# Substitutions in a minibinder against a WbuC family cupin

The binder covered a mostly helical surface near the C-terminus of the target, together with a neighbouring loop. The target was a cupin fold metalloprotein of the WbuC family from unclassified Rhodospirillaceae, and the binder had 64 residues. All structures and substitution effects were computational predictions, not measurements.

Target sequence: MRSSKVSLLDGTTCWQDTSAKSIGYFSRLDMTKIDQSLLAELERMAQETGENVRLSLHSGPTDDFHEMIICQHRNKIHPPKKHQQKAKSFHVMKGQMAVYAFSDDGLVQDAALLDGTHAHLYRVEQGVYHADFPVTDLVIHHESTLGPFLGDDDAIHAPWAKAFEGDMGLLTYRDQLIAQLPASETKT

Starting binder sequence: SKADTLGKYYDKMSDEDRDLFWEMNQILVRIIVLEEKGAEKHAAEIKRLEAEADRLFNYLMSRQ

Computed backbone of the complex, before any changes:
Amino acid sequence: MRSSKVSLLDGTTCWQDTSAKSIGYFSRLDMTKIDQSLLAELERMAQETGENVRLSLHSGPTDDFHEMIICQHRNKIHPPKKHQQKAKSFHVMKGQMAVYAFSDDGLVQDAALLDGTHAHLYRVEQGVYHADFPVTDLVIHHESTLGPFLGDDDAIHAPWAKAFEGDMGLLTYRDQLIAQLPASETKT
Amino acid sequence: SKADTLGKYYDKMSDEDRDLFWEMNQILVRIIVLEEKGAEKHAAEIKRLEAEADRLFNYLMSRQ
């Protein structure tokens, strides 16, 4: 009987990509179920290591369809970027994550708070600058996009990110963006 | 960067100062976007915006 249960502790169900600095696993399974046990494993590993942890559901970077489950720390974030030929979806499974879309001039065009209860998923089209920022200390989210992964050419980083270079610059920019969320996106 | 330097004070800033910091960041973003479009072509506007960003930065630093 084949199983769809993946565990980060069971190398017969997944393998770890040791070529990157981030903690990343790939499923070995033809059918992969994401259950509460796996979410707990991702969260525990993120807490113990202090690093973001990823499980990719596709078999490798050259696959045509990419899905990742990511446990992300509030302060392990990336500046805005876009993909020329790839749309992307964000789906929050635990915690809260703010997502932003920007014009080519660096202005916020749209934003959403994904809390898993009032808003769940956000899709950006190819060629749209976007950023995703955890609001809670940890977030678990599913991310899907087209493959293959193009290495250094996979993303175009927002040129305006130079305005907030430095350890505090990016985190403060994130906090300012979160503070600008309309009241309709933030619930007490 | 100006944003990195002021960022260490953000948690203690008043709401008014946080609004001015946000305004300064939007000016800084605008400068970079104009530089990408053509620094020589937009030189006068870039210079004006740099002066405004410097004024806001100095004001905000003086309040911390």

The binder's N-terminus and first helix lay along target residues Phe164 to Gln176. Its second helix ran from target Gln180 past Trp160 to the loop containing Asp105. Each mutant was built on the current lead, initially the starting design, and compared with it.

## 1. Y10R and V33A

Binder Tyr10 rested against target Thr172, Asp175 and Gln176, and binder Val33 against target Asp105. The mutant was predicted to bind far worse. Arg10 kept the Thr172 contact and formed a salt bridge with Asp175 but lost Gln176, while Ala33 still touched Asp105. The new charge pair may not have made up for reduced packing, though neither substitution was tested alone.

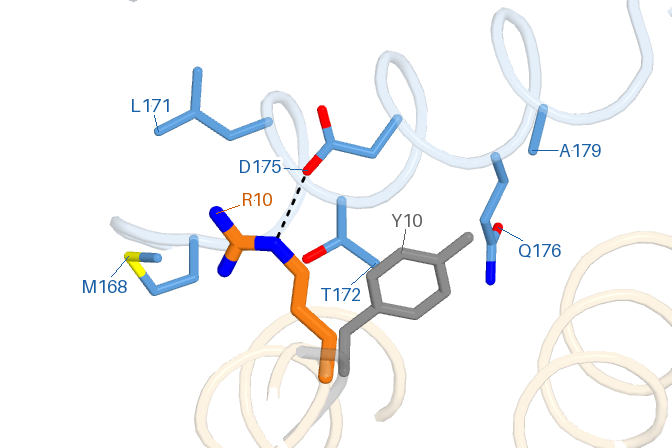
Y10R near target Thr172, Asp175 and Gln176, with the old side chain gray, the new one orange and target residues blue. Only one of the repeated predictions is pictured each time, with dashes for its possible hydrogen bonds; some don't hold up in repeat predictions, and the text doesn't count them.

## 2. G7M and L28Y

Binder Gly7 grazed target Met168 and Thr172, and binder Leu28 only brushed target Ala163. This pair scored far below the current lead, with no reliable placement of the binder. Both substitutions added bulk, so either could have crowded the interface.

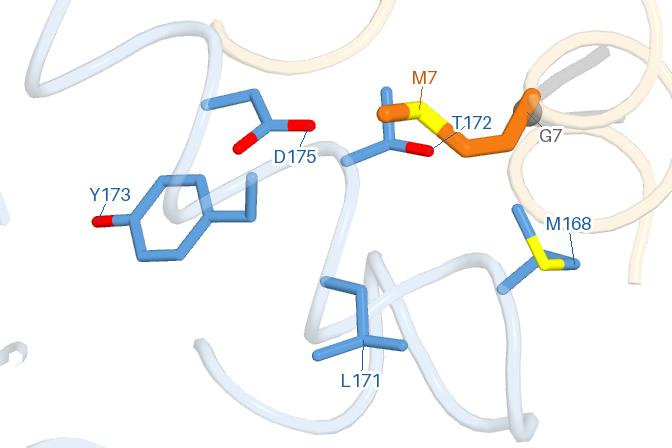
G7M overlaid on the lead's pose, near target Met168 and Thr172.

## 3. S1G and I32R

Binder Ser1 hydrogen-bonded to the backbone of target Glu165, and binder Ile32 nestled against target Pro159, Trp160, Lys162 and Ala163. The substitutions were predicted to destabilize the complex severely, and the binder's position became uncertain. Arginine probably suited that largely nonpolar patch poorly, especially beside a lysine, but S1G may have contributed.

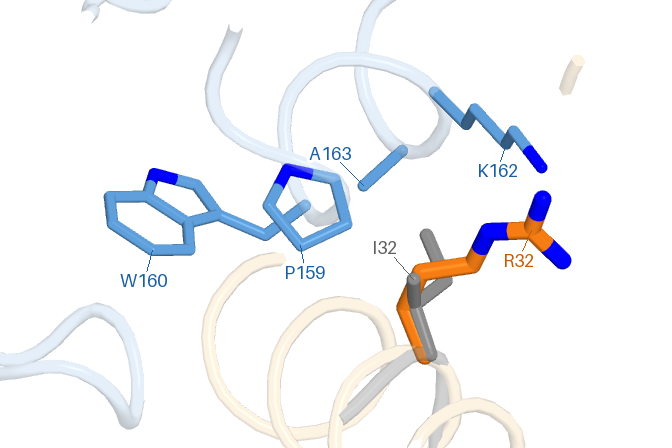
I32R overlaid on the lead's pose, near target Pro159, Trp160, Lys162 and Ala163.

## 4. G7K

Binder Gly7, in light contact with target Met168 and Thr172, was here replaced alone. Lysine was predicted to impair binding sharply, and no dependable pose emerged. The light contact probably marked a close approach between helices that only a very small residue could fit.

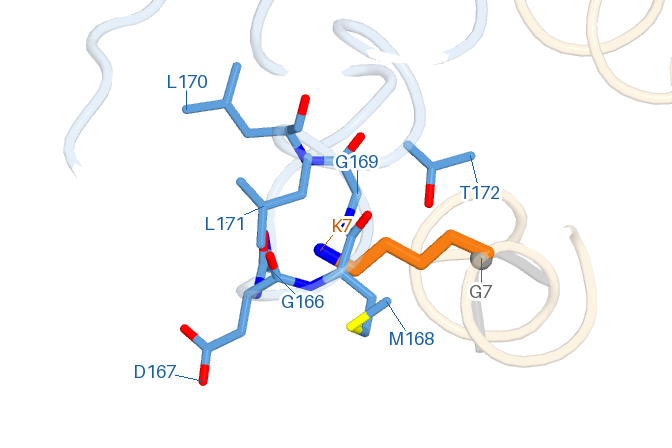
G7K overlaid on the lead's pose, near target Met168, Gly169 and Thr172.

## 5. G7Y and K37R

Binder Gly7 faced target Met168 and Thr172, while binder Lys37 formed a salt bridge with target Asp105. Predicted binding was greatly diminished, and the model could not place the binder with confidence. Because arginine preserved the positive charge, the bulky tyrosine was the likelier cause.

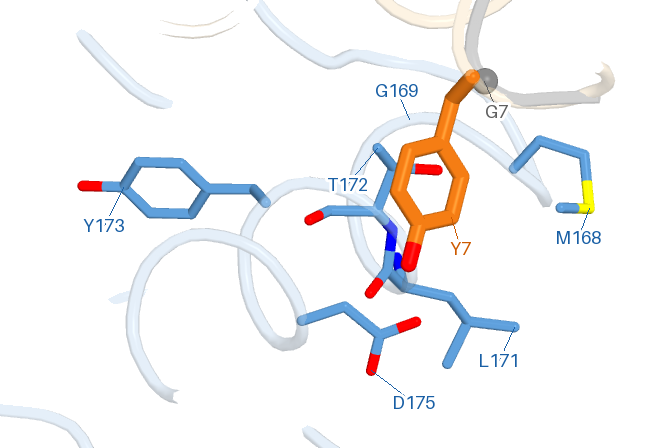
G7Y overlaid on the lead's pose, near target Met168, Gly169 and Thr172.

## 6. W22Y

Binder Trp22, on the second helix, spanned target Tyr173, Gln176, Leu177 and Gln180. The mutant scored about level with the current lead and was not carried forward. Tyr22 retained only the two glutamine contacts, suggesting that a smaller aromatic ring sufficed and that reaching Tyr173 and Leu177 added little.

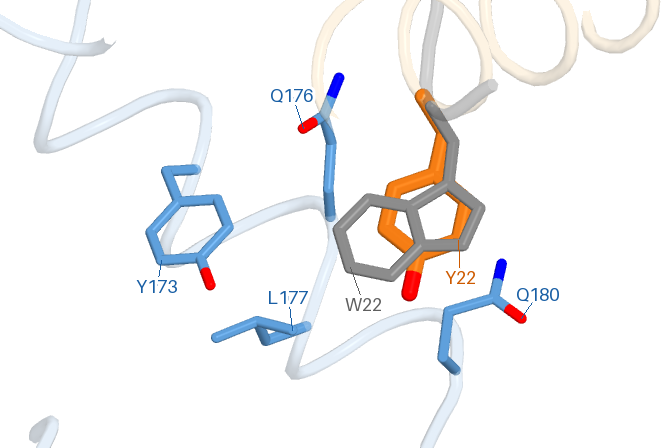
W22Y with target Tyr173, Gln176, Leu177 and Gln180.

## 7. D4G and I32V

Binder Asp4 lay against target Gly166 and hydrogen-bonded to the backbone of Asp167, Met168 and Gly169. Binder Ile32 covered target Pro159, Trp160, Lys162 and Ala163. The mutant was predicted to bind worse. Gly4 lost the hydrogen bonds and only skimmed Met168 and Gly169, while the shorter Val32 retained just Trp160. Either loss could have explained the decline.

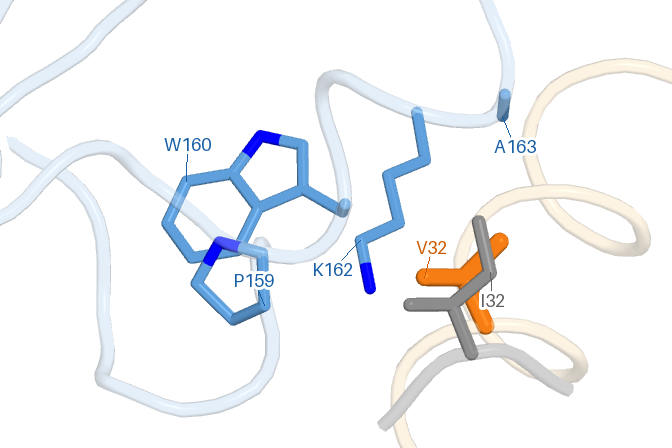
I32V with target Pro159, Trp160, Lys162 and Ala163.

## 8. V29W

Binder Val29 sat against target Gly106 and Trp160. Tryptophan was predicted to destabilize the complex strongly, leaving no well-defined binding mode. A space that held valine was probably too tight for an indole ring.

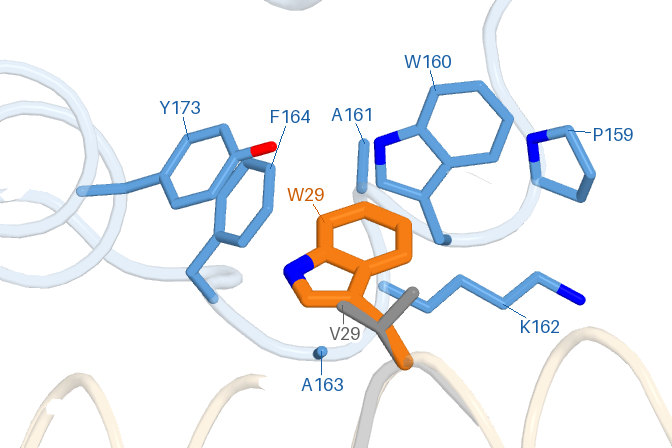
V29W overlaid on the lead's pose, near target Trp160, Ala163 and Tyr173.

## 9. D4H

Binder Asp4 hydrogen-bonded to the target backbone from Asp167 to Gly169, at the start of a helix. With histidine, the design scored far below the current lead and had no trustworthy pose. A compact carboxylate can accept several hydrogen bonds from the free amide groups at a helix N-terminus, an arrangement that histidine probably could not reproduce.

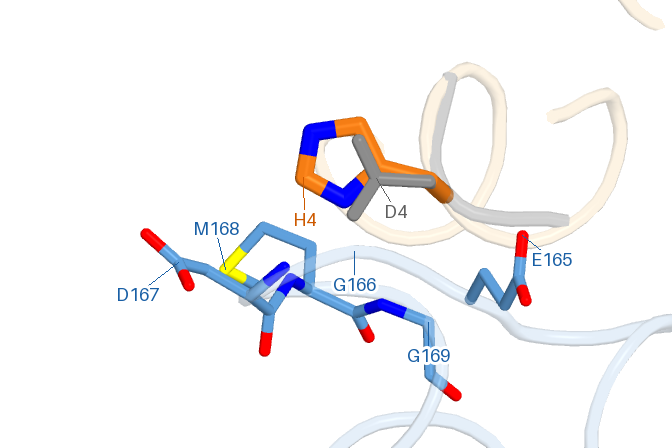
D4H overlaid on the lead's pose, near target Gly166, Asp167, Met168 and Gly169.

## 10. E36D

Binder Glu36 leaned on target Pro159 near the end of the second helix. Predicted binding was essentially unchanged, and the substitution was not kept. The shorter Asp36 hardly reached Pro159, so this peripheral contact appeared to matter little.

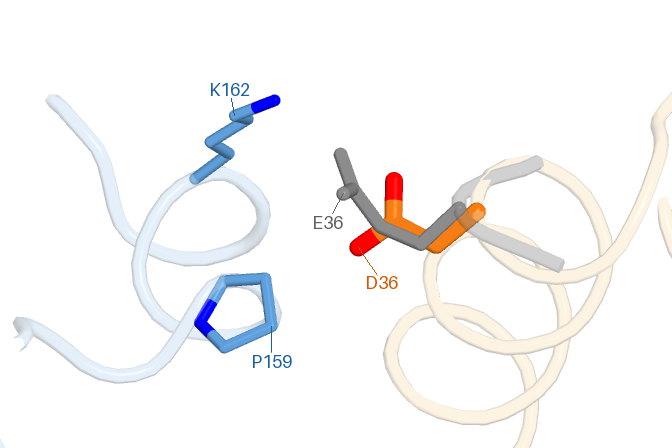
E36D with target Pro159 and Lys162.

## 11. G7I and N25Y

Binder Gly7 lay close to target Met168 and Thr172, and binder Asn25 hydrogen-bonded to target Gln176. Together, the substitutions were predicted to impair binding severely, and the pose was unreliable. The result fitted a lack of room at position 7, which left the separate effect of Tyr25 unknown.

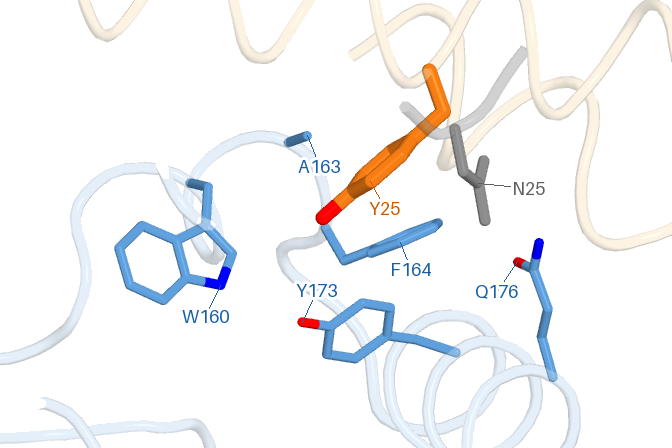
N25Y with target Trp160, Tyr173 and Gln176.

## 12. D4Y and W22R

Binder Asp4 engaged the target backbone at Asp167 to Gly169, while binder Trp22 covered target Tyr173, Gln176, Leu177 and Gln180. The mutant was predicted to bind much worse and could not be positioned reliably. Losing the Asp4 carboxylate may have been enough, as with D4H, although Arg22 also removed an aromatic surface.

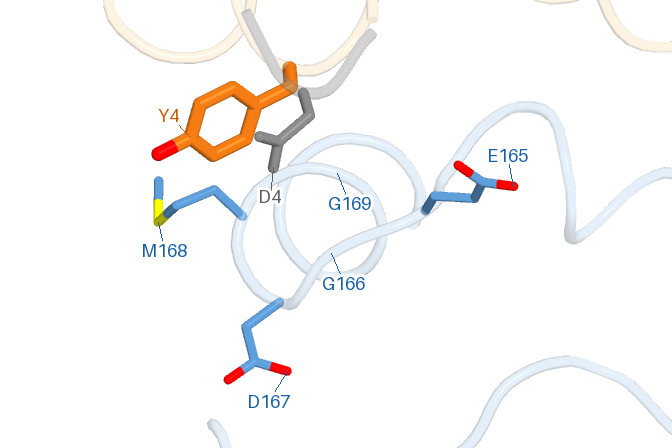
D4Y with target Gly166, Asp167, Met168 and Gly169.

## 13. I32W

Binder Ile32 fitted against target Pro159, Trp160, Lys162 and Ala163. Tryptophan was predicted to diminish binding greatly, with no convincing pose. Hydrophobicity alone was apparently insufficient, and the patch probably required a side chain close to isoleucine in size and shape.

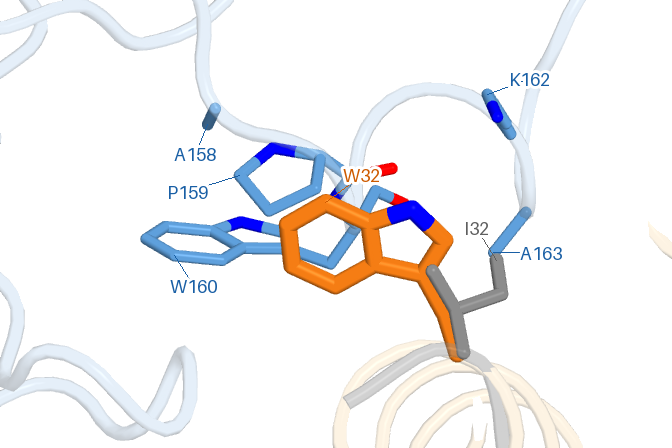
I32W overlaid on the lead's pose, near target Pro159, Trp160, Lys162 and Ala163.

## 14. A3S and V29T

Binder Ala3 touched target Phe164, and binder Val29 touched target Gly106 and Trp160. The pair was predicted to improve binding, and this mutant became the current lead. Ser3 kept the Phe164 contact and added a hydrogen bond to the backbone of target Ala163. Thr29, similar in size to valine, stayed against Trp160 but no longer packed against Gly106. The added hydrogen bond was a plausible source of the gain, but the two effects were not separated.

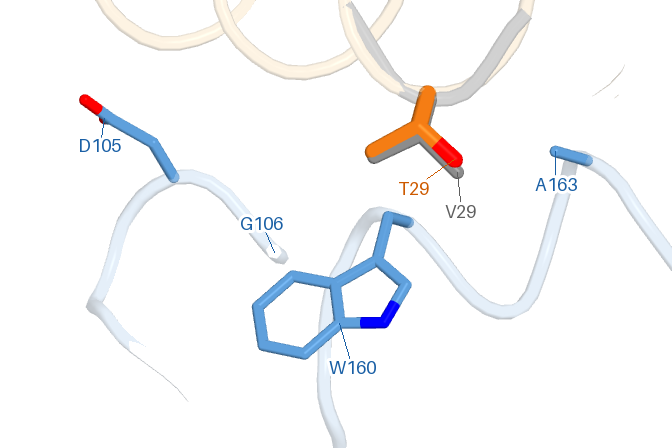
V29T with target Asp105, Gly106, Trp160 and Ala163.

## 15. N25G

In the lead carrying A3S and V29T, binder Asn25 hydrogen-bonded to target Gln176. Glycine was predicted to boost binding, and N25G was carried forward. Gly25 made no consistent contact with the target, while binder Ser1 gained one with target Phe164. The contacts did not clearly explain the gain, though removing the side chain may have let the binder settle more favorably.

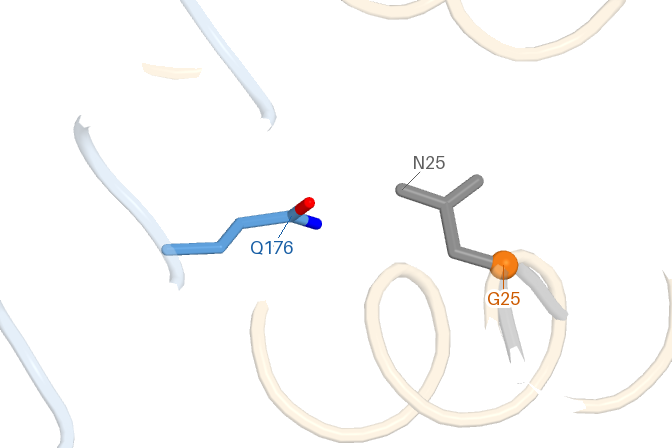
N25G with target Gln176.

## 16. S3R and V33T

Binder Ser3 touched target Phe164 and hydrogen-bonded to the Ala163 backbone, while binder Val33 rested on target Asp105. The mutant scored far below the current lead and lacked a credible pose. Arginine removed the serine hydroxyl and may have been too long for the site, but a contribution from Thr33 could not be excluded.

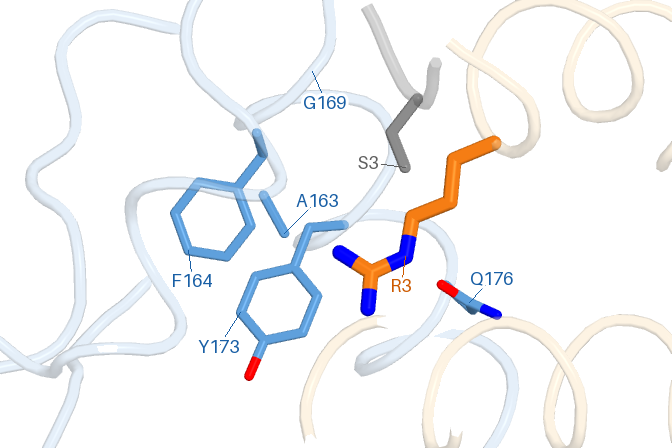
S3R with target Ala163, Phe164 and Gly169.

## Final design

The best design overall was mutant 15, carrying A3S, N25G and V29T. It was predicted to bind better than the starting design, and its interface was modelled with confidence.

Final binder sequence: SKSDTLGKYYDKMSDEDRDLFWEMGQILTRIIVLEEKGAEKHAAEIKRLEAEADRLFNYLMSRQ

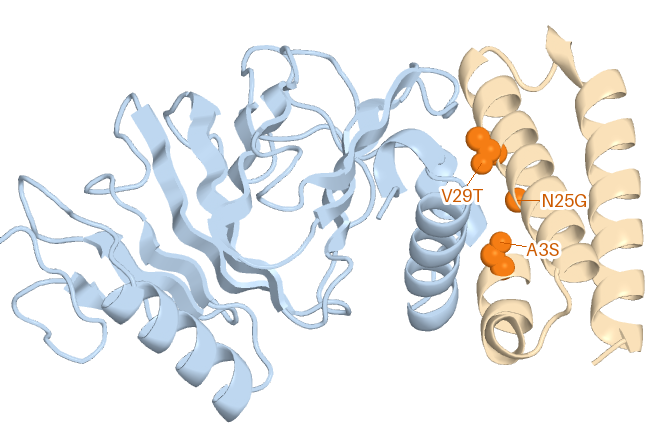
The final complex, with the target pale blue, the binder pale orange and side chains that differ from the start as orange spheres.

## What the predictions favored on this target

The predictions favored a close fit built on two main contacts. Binder Asp4 capped the target backbone at Asp167 to Gly169, and binder Ile32 supplied a medium-sized, branched hydrophobic group to the patch at Pro159, Trp160, Lys162 and Ala163. Every mutant that altered either residue scored below the lead.

Small residues were favored elsewhere on the binder: glycine at position 7, opposite target Met168 and Thr172, and at position 25, near target Gln176. Ser3, bonded to the target Ala163 backbone, and Thr29, against target Trp160, were favored as a pair.

Binder position 22 accepted tryptophan or tyrosine, and position 36 either acidic residue. Binder Tyr10, Val33 and Lys37 were retained, but were changed only in double mutants, so their individual importance remained uncertain.

The clearest things to avoid were losing the carboxylate at binder position 4 and placing large side chains at positions 7, 29 and 32. More contacts were not always favored, since a new salt bridge did not rescue mutant 1 and removing the Asn25 side chain, despite its hydrogen bond, improved predicted binding.